# Designing an antibody Fv against an ArsR family transcriptional regulator

Target, an ArsR family transcriptional regulator from Euryarchaeota: MKKETIDLFFSTKTLQIFLKMDEEDYVANIRHKVGCMYSYTTAKMRAFEKLGLVTSERKGRVVWYKLTDRGRVLREKLKDLVEG

Starting Fv, numbered sequentially along each chain: VH: QVQLQESGPGLVKPSETLSLTCTVSGGSVSESNVEWGWIRQPPGKGLEWIGSIDDTGKAPYNPSLKSRVTISVDTSKNQFSLKMNSMTAADTAVYYCARFKIEDVNGDPENPLFFVDYWGQGTLVTVSS VL: QSALTQPPSVSGAPGQRVAISCTGSSADVGLSDYVHWYQQLPRTAPKLLIYGNSNRPSGVPDRFSGSQSGTSASLVITGLQPEDEADYFCQSDDPLRLAVVFGTGTKVTVL

Predicted structure:
């Protein structure tokens, strides 16, 4: 696991964003579920995309984010770590 | 100079399905950066968005209507369509087809402008036995 | 039940100024920062009047102007003319529900 990935997930809010997003989701819905700022959520989704954990696609007026296979594997590992 | 024209029955019986078609001229239903949609207006009342569809086939709907609404595109005829199941007297309205323009602002695709730049003339649909 | 609240009616004499407010509900605040306005002349389809809070499409007179502050937007008509007698609707977007929201509508009467 890259150092950048580890550093990113030492934030409780970052973990919540990643764990609470649906398989395919959009920023307005994710920030609503987590209770954080729109700009903060957007920045974390971009960081996840840079790390290859999600991809994004514009469909009509909405930007959709999807978990990649790597993102799903990491999410399962993080769930095991957090929930014990 | 895009033009939109609704077609379909003006009278629908209760519990039946409304089927409307919008024919697009002066533009293409396959155009990116737009959505093609339906808006209704009960006589003497306000406007209600029903739903819209983009060039990828993604179709968001009004949450209060989505269980009985389907919007689809026929690219070969340059048309898009509305089906609404289980019609009641409360569904009597003028139905408009519309083109929604998507316009990004300040390079931010997460919060675009989304507004109707072309309206059809509207067709009255009455639900009566 | 998402709606934008507008006054049911406003009136003015020819040449005067009228303003129409468009306000989001405090319970449903989360709408887009951008408000658009439509004019509906009697027995006709609506047409775009203002988009992106303050932009006028080609062919719309400059006596129509729009602005936005906080959860409220405003359409102003200066130099009111008899042909301005119409219904006016604001519109925004609900990004959480992925839904378009129209205002309740305002009838402008020219005295």
């Amino acid at each position: 696991m890259k150092k950048e990935t580890i550093d990113l997930f030492f934030s409780t809010k970052t973990l919540q964003i990643f764990l609470k997003m649906d398989e395919e989701d959009y920023v307005a819905n994710i920030r609503h579920k987590v209770g954080c700022m729109y700009s903060y959520t957007t920045a974390k989704m971009r960081a996840f995309e840079k790390l290859g954990l999600v991809t994004s696609e514009r469909k009509g007026r909405v930007v959709w984010y999807k978990l990649t296979d790597r993102g799903r594997v990491l999410r399962e590992k993080l769930k095991d770590l957090v929930e014990g | 100079q895009v033009q939109l024209q609704e077609s379909g029955p003006g009278l629908v019986k209760p519990s039946e399905t409304l089927s409307l078609t919008c024919t697009v001229s002066g533009g293409s239903v396959s155009e990116s950066n737009v959505e093609w949609g339906w808006i209704r207006q009960p006589p003497g009342k306000g406007l209600e968005w029903i739903g819209s569809i983009d060039d990828t086939g993604k179709a968001p709907y009004n949450p209060s209507l989505k269980s009985r609404v389907t919007i689809s595109v026929d690219t070969s005829k340059n048309q898009f369509s509305l089906k609404m199941n289980s019609m009641t007297a409360a569904d009597t309205a003028v139905y408009y087809c519309a083109r929604f323009k998507i316009e990004d602002v300040n390079g931010d695709p997460e919060n675009p402008l989304f507004f109707v730049d072309y309206w059809g003339q509207g067709t009255l649909v009455t639900v009566s036995s | 039940q998402s709606a934008l609240t507008q006054p049911p009616s406003v009136s003015g004499a020819p040449g005067q100024r009228v303003a129409i407010s468009c306000t989001g509900s405090s319970a449903d605040v989360g709408l887009s920062d951008y408000v658009h306005w439509y004019q509906q002349l009697p027995r006709t389809a609506p047409k775009l009047l203002i988009y992106g809070n303050s932009n006028r499409p080609s062919g719309v007179p400059d006596r129509f102007s729009g602005s936005q502050s906080g959860t409220s937007a405003s359409l102003v008509i200066t130099g009111l003319q008899p042909e301005d007698e119409a219904d006016y609707f604001c519109q925004s977007d609900d990004p959480l529900r992925l839904a378009v929201v129209f205002g309740t509508g305002t009838k402008v009467t020219v005295l």

All structures and binding outcomes here are computed predictions, not laboratory measurements.

## VH D54E, VH F114Y, VL P95A and VL L98K

Q: What is the net effect of these substitutions on predicted binding?

A: A large loss, and the mutant cannot be reliably placed on the target. Originally, VH Asp54 hydrogen-bonds to target Gly60, VH Phe114 rests against target Arg61, and VL Pro95 makes little contact. VL Leu98 lies against target Tyr26, Val62 and Trp64, a hydrophobic patch that may reject lysine, though no substitution is isolated.

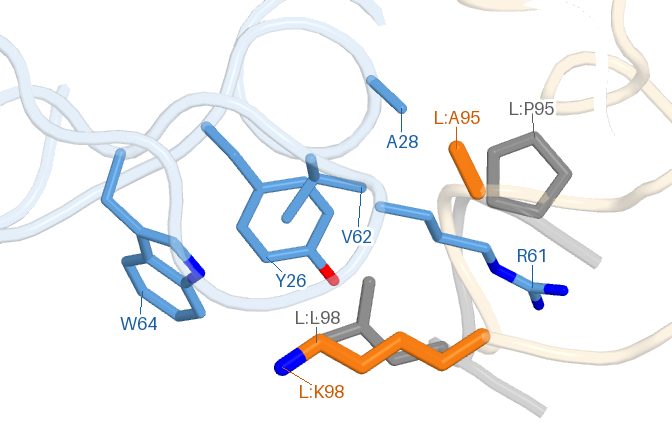
VL L98K and P95A near target Tyr26, Ala28, Arg61, Val62 and Trp64, with old side chains gray, new ones orange and target residues blue. Only one of the repeated predictions is pictured each time, with dashes for its possible hydrogen bonds; some don't hold up in repeat predictions, and the text doesn't count them.

## VL P95L

Q: Would this strengthen the modelled grip?

A: No, it weakens it. Like proline, leucine only grazes target Tyr26 and Ala28. VH Glu110 and Asn111 gain contacts, but VH Pro109 leaves target Val63 and VL Leu98 leaves target Trp64, suggesting an indirect cost.

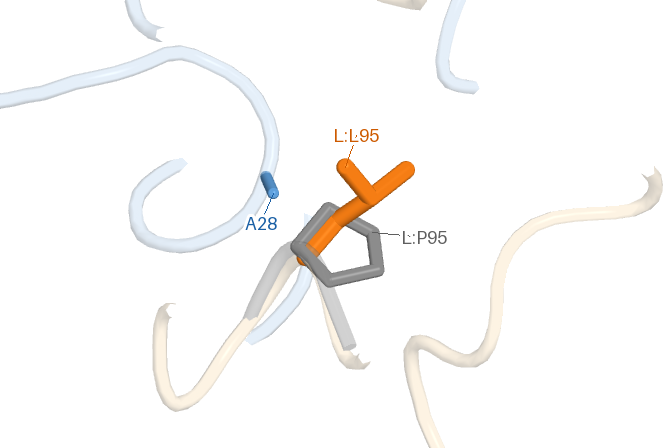
VL P95L beside target Ala28.

## VH N33R

Q: Does this mutant gain or lose predicted affinity?

A: It loses heavily, with no dependable binding position. VH Asn33, in CDR-H1, has no steady target contact to lose. Arginine may bring unwelcome bulk and positive charge toward an already basic surface.

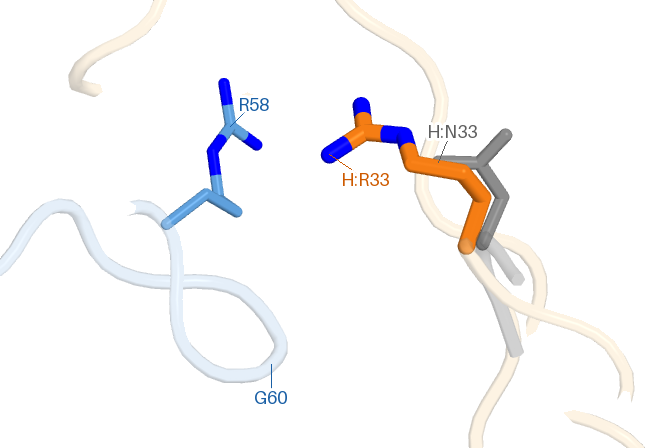
VH N33R with target Arg58 and Gly60.

## VH I102L, VH D104E, VL D93H and VL L96I

Q: Do these bring stronger predicted binding than the running best?

A: No, it is much weaker, and the complex becomes uncertain. In the running best, VH Ile102 touches target Gly60 and Arg61, while VL Leu96 meets target Tyr26 and His32. VH Asp104 and VL Asp93 form salt bridges with target Arg58 and Arg61, respectively. Removing the Asp93 charge is one plausible cause.

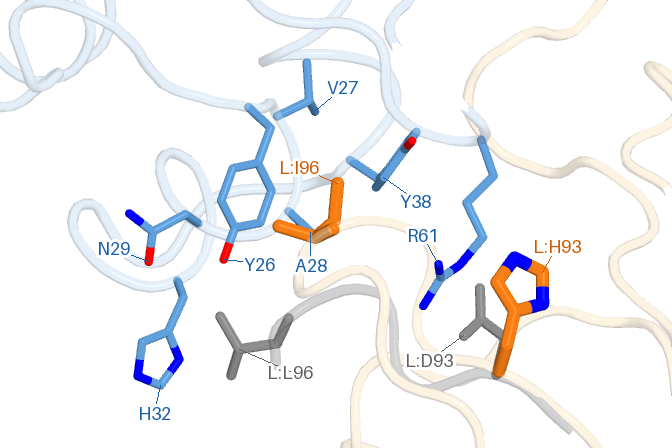
VL L96I and D93H, laid onto the earlier design's pose, near target Tyr26, His32 and Arg61.

## VH P112T

Q: Is predicted binding better after this substitution, or not?

A: Better, and this becomes the running best. Proline presses against target Arg61, whereas threonine only brushes Arg58 and Arg61. Nearby VH Glu110 gains contact with target Val27 and Thr42 and hydrogen-bonds to Tyr38 through its side chain instead of its backbone. Its bond to target Tyr65 goes, as does VH Pro109's to Arg58. Removing proline may let CDR-H3 settle more favorably.

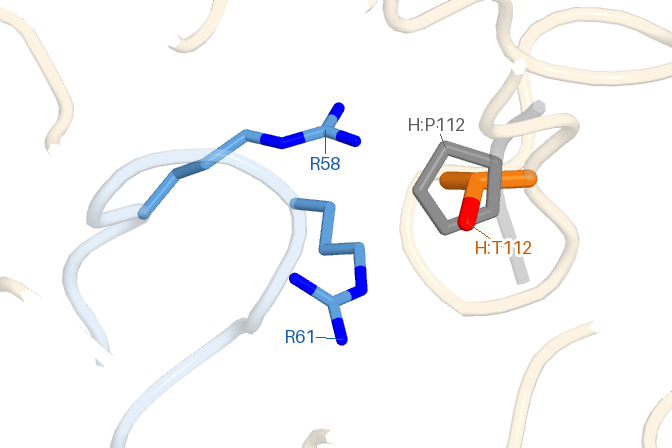
VH P112T beside target Arg58 and Arg61.

## VL A99K

Q: What is the net effect on computed binding?

A: A large loss. Both residues scarcely reach target Arg61, but VH Glu35 loses contact with target Gly60, and VH Glu110 with Val27. Lysine may disturb the acidic surroundings that hold Arg61.

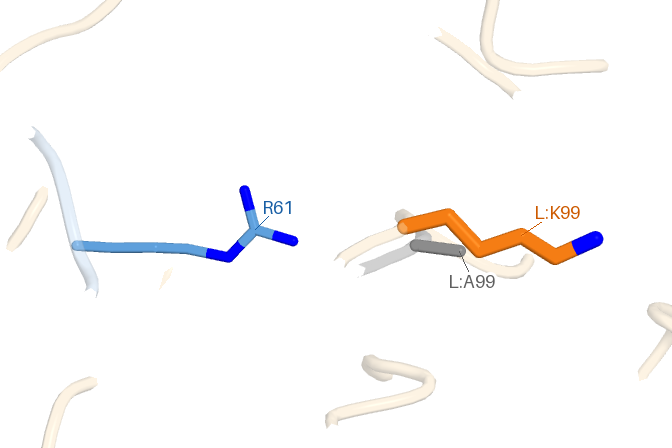
VL A99K beside target Arg61.

## VL L98M

Q: Would methionine tighten the predicted grip?

A: No, it weakens it greatly. Methionine keeps leucine's contacts with target Tyr26, Val62 and Trp64 and the backbone bond to Arg61. VH Glu110 regains target Tyr65, while VH Glu35 leaves Gly60. These shifts hardly explain the drop; leucine's branched shape may matter.

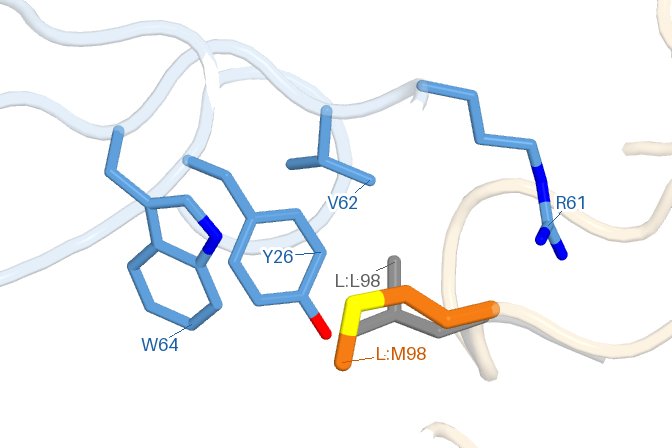
VL L98M among target Tyr26, Arg61, Val62 and Trp64.

## VH T56S and VH K58F

Q: Does this mutant gain or lose predicted affinity?

A: It gains, and both CDR-H2 substitutions carry forward. VH Ser56, like threonine, just skims target Lys59. VH Phe58 keeps lysine's contacts with target Lys59 and Trp64 and adds Val62, although VL Leu98 leaves Trp64. An uncharged ring plausibly suits this patch, but its effect is not isolated.

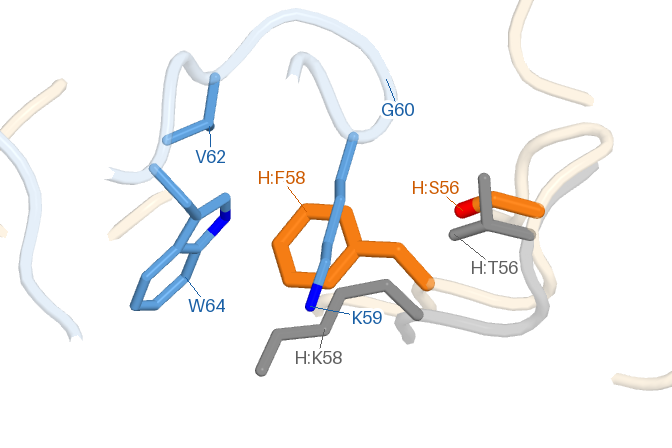
VH K58F and T56S near target Lys59, Val62 and Trp64.

## VH I102E, VH D108I, VH F114Y and VL L96S

Q: Do these bring stronger modelled binding than the running best?

A: No, it falls sharply, with no trustworthy placement. VH Asp108 now pairs with target Arg46, which isoleucine cannot do. The others alter VH Ile102 and Phe114, both against target Arg61, and shrink VL Leu96, against target Asn29 and His32. Any could contribute.

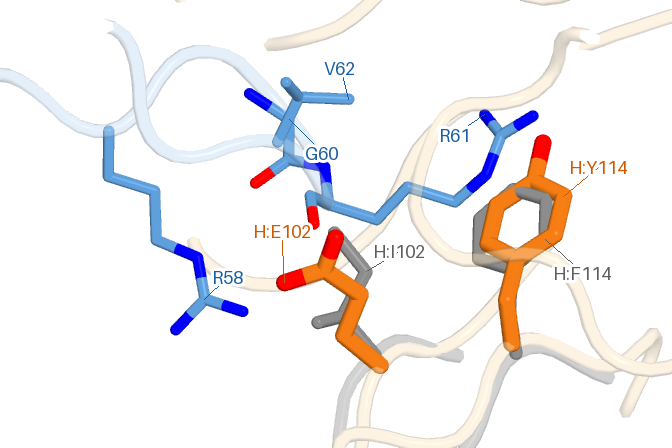
VH I102E and F114Y, laid onto the earlier design's pose, near target Arg58, Gly60 and Arg61.

## VH E31S, VH D54S, VL G30D and VL P95L

Q: Is predicted binding better after these, or not?

A: Better, and all four join the running best. VL Asp30 forms a salt bridge with target Arg31, which glycine hardly reached. VH position 31 still lacks steady contact, VH Ser54 gives up aspartate's hydrogen bond to target Gly60, and VL Leu95 touches Ala28 more lightly than proline. The salt bridge is a plausible but unproven explanation, especially since P95L alone fared worse earlier.

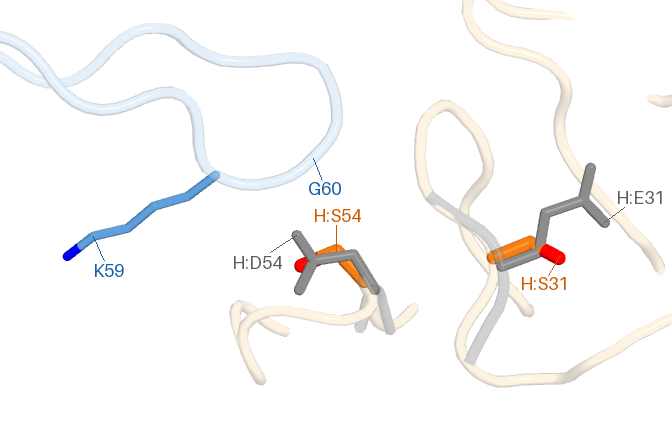
VH D54S and E31S with target Lys59 and Gly60.

## VH I102F

Q: What is the net effect on predicted binding?

A: Essentially none, so isoleucine stays. Phenylalanine keeps target Gly60 and Arg61 and reaches Arg58, which also gains a hydrogen bond from VH Thr112. VH Glu35 loses target Gly60. The site seems to accommodate a larger hydrophobic group without rewarding it.

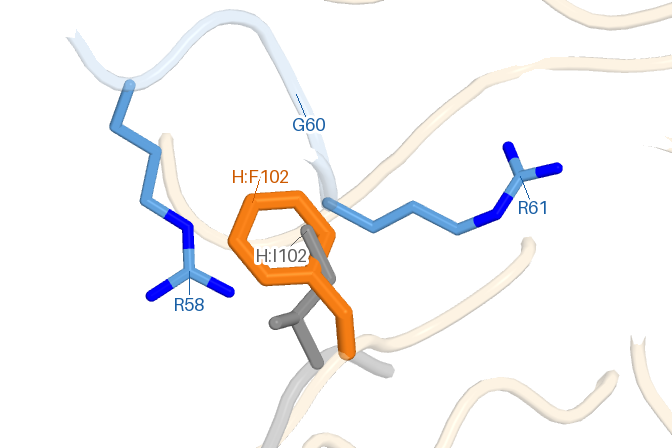
VH I102F against target Arg58, Gly60 and Arg61.

## VH F58N and VH D108T

Q: Would these strengthen the computed grip?

A: No, they weaken it. VH Asn58 retains target Lys59 but loses Val62 and Trp64. VH Thr108 lacks aspartate's salt bridge to target Arg46, and VH Glu110 loses its bond to Tyr38. Lost hydrophobic cover, lost charge pairing or both could be responsible.

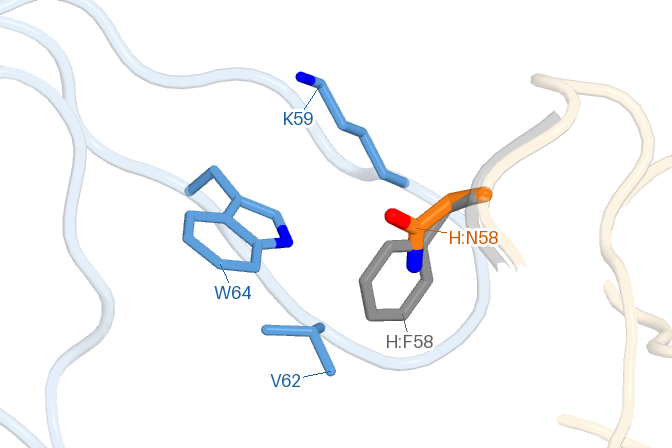
VH F58N near target Lys59, Val62 and Trp64.

## VH E110D and VL L95I

Q: Does this mutant gain or lose predicted affinity?

A: It loses, despite new contacts. VH Asp110 gains a salt bridge to target Arg46, VH Pro109 bonds to Arg58 again, and VL Ile95 sits closer to Ala28 and Tyr38. However, Asp110 loses target Val27 and bonds to Tyr38 through its backbone instead. Glutamate's longer reach may matter, though the substitutions are not separated.

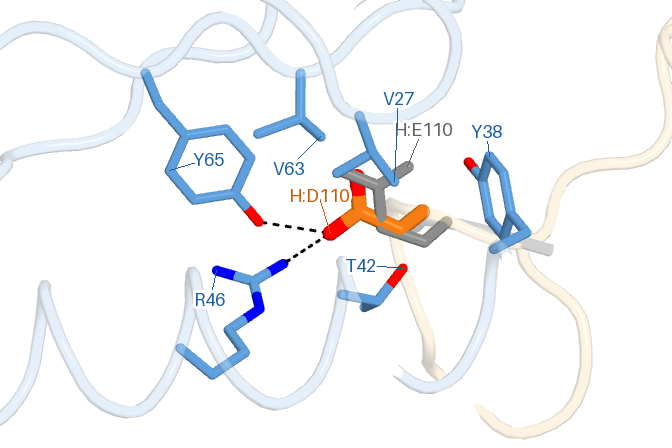
VH E110D among target Val27, Tyr38, Thr42, Arg46, Val63 and Tyr65.

## VH T112N

Q: Does this bring stronger predicted binding than the running best?

A: No, it is about equal, and threonine stays. Asparagine turns a faint contact into a hydrogen bond with target Arg61's backbone. This fits the idea that removing proline matters more than which small polar residue replaces it.

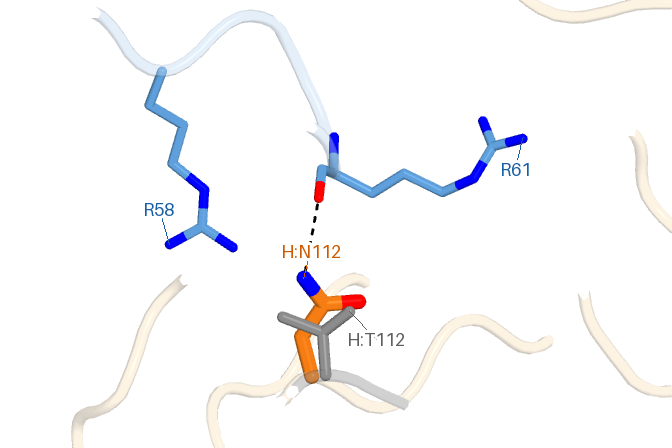
VH T112N beside target Arg58 and Arg61.

## VL V100L

Q: Is modelled binding better after this substitution, or not?

A: It is about unchanged, so valine stays. Both residues have only marginal contact with target Arg61, so the extra carbon probably has little to engage.

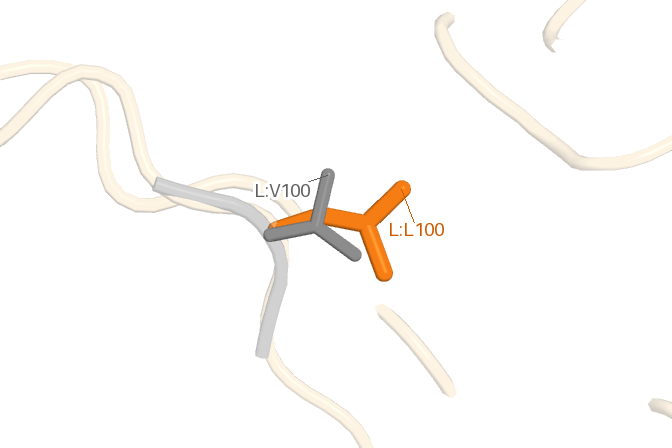
VL V100L, with no target residue close enough to be drawn.

## VH I102E

Q: What is the net effect on predicted binding?

A: A loss, so the running best stands. Glutamate keeps isoleucine's contacts and adds a salt bridge to target Arg58 and a hydrogen bond to Arg61's backbone. VH Thr112 also bonds to Arg58, but VH Glu35 leaves target Gly60 and VH Glu110 leaves Val27. Since phenylalanine is tolerated, stripping water from a charged group here may cost more than the new bonds repay.

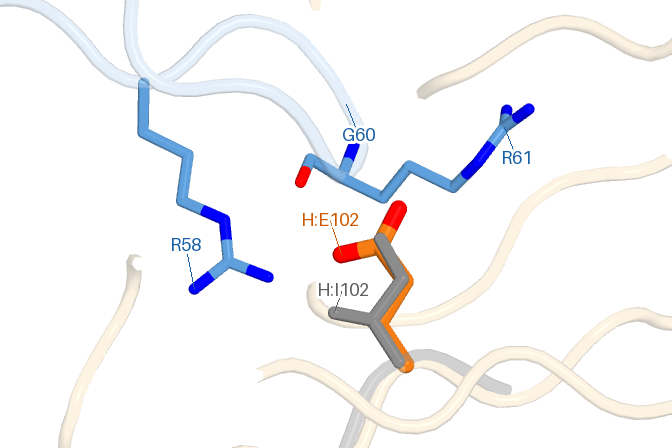
VH I102E against target Arg58, Gly60 and Arg61.

## The overall best design

The best design carries VH E31S, D54S, T56S, K58F and P112T with VL G30D and P95L. It has a confidently modelled interface and is predicted to bind far better than the start.

Final sequence: VH: QVQLQESGPGLVKPSETLSLTCTVSGGSVSSSNVEWGWIRQPPGKGLEWIGSISDSGFAPYNPSLKSRVTISVDTSKNQFSLKMNSMTAADTAVYYCARFKIEDVNGDPENTLFFVDYWGQGTLVTVSS VL: QSALTQPPSVSGAPGQRVAISCTGSSADVDLSDYVHWYQQLPRTAPKLLIYGNSNRPSGVPDRFSGSQSGTSASLVITGLQPEDEADYFCQSDDLLRLAVVFGTGTKVTVL

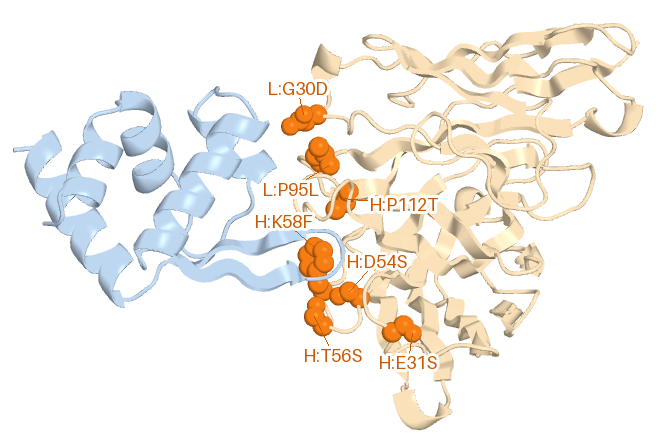
The final complex, with the target pale blue, the binder pale orange and side chains that differ from the start as orange spheres.

## What this target wants from a binder

The predictions favor acidic side chains facing the target's arginines. VH Glu35 and VL Asp93 pair with Arg61, VH Asp104 with Arg58, VH Asp108 with Arg46, and VL Asp30 with Arg31, although none is tested alone.

They also favor well-fitted hydrophobic groups: VH Ile102 and Phe114 against target Arg61, VH Phe58 over Val62 and Trp64, VL Leu98 against Tyr26 and Val62, and VL Leu96 beside Asn29 and His32. In CDR-H3, Pro109 meets target Val63, glutamate at 110 reaches target Val27, Tyr38, Thr42 and Tyr65, and a small polar residue suits position 112.

The predictions argue against arginine at VH 33, lysine at VL 99, methionine at VL 98 and glutamate at VH 102. An added salt bridge or hydrogen bond does not by itself improve predicted binding, so judge each substitution by what happens across the whole interface.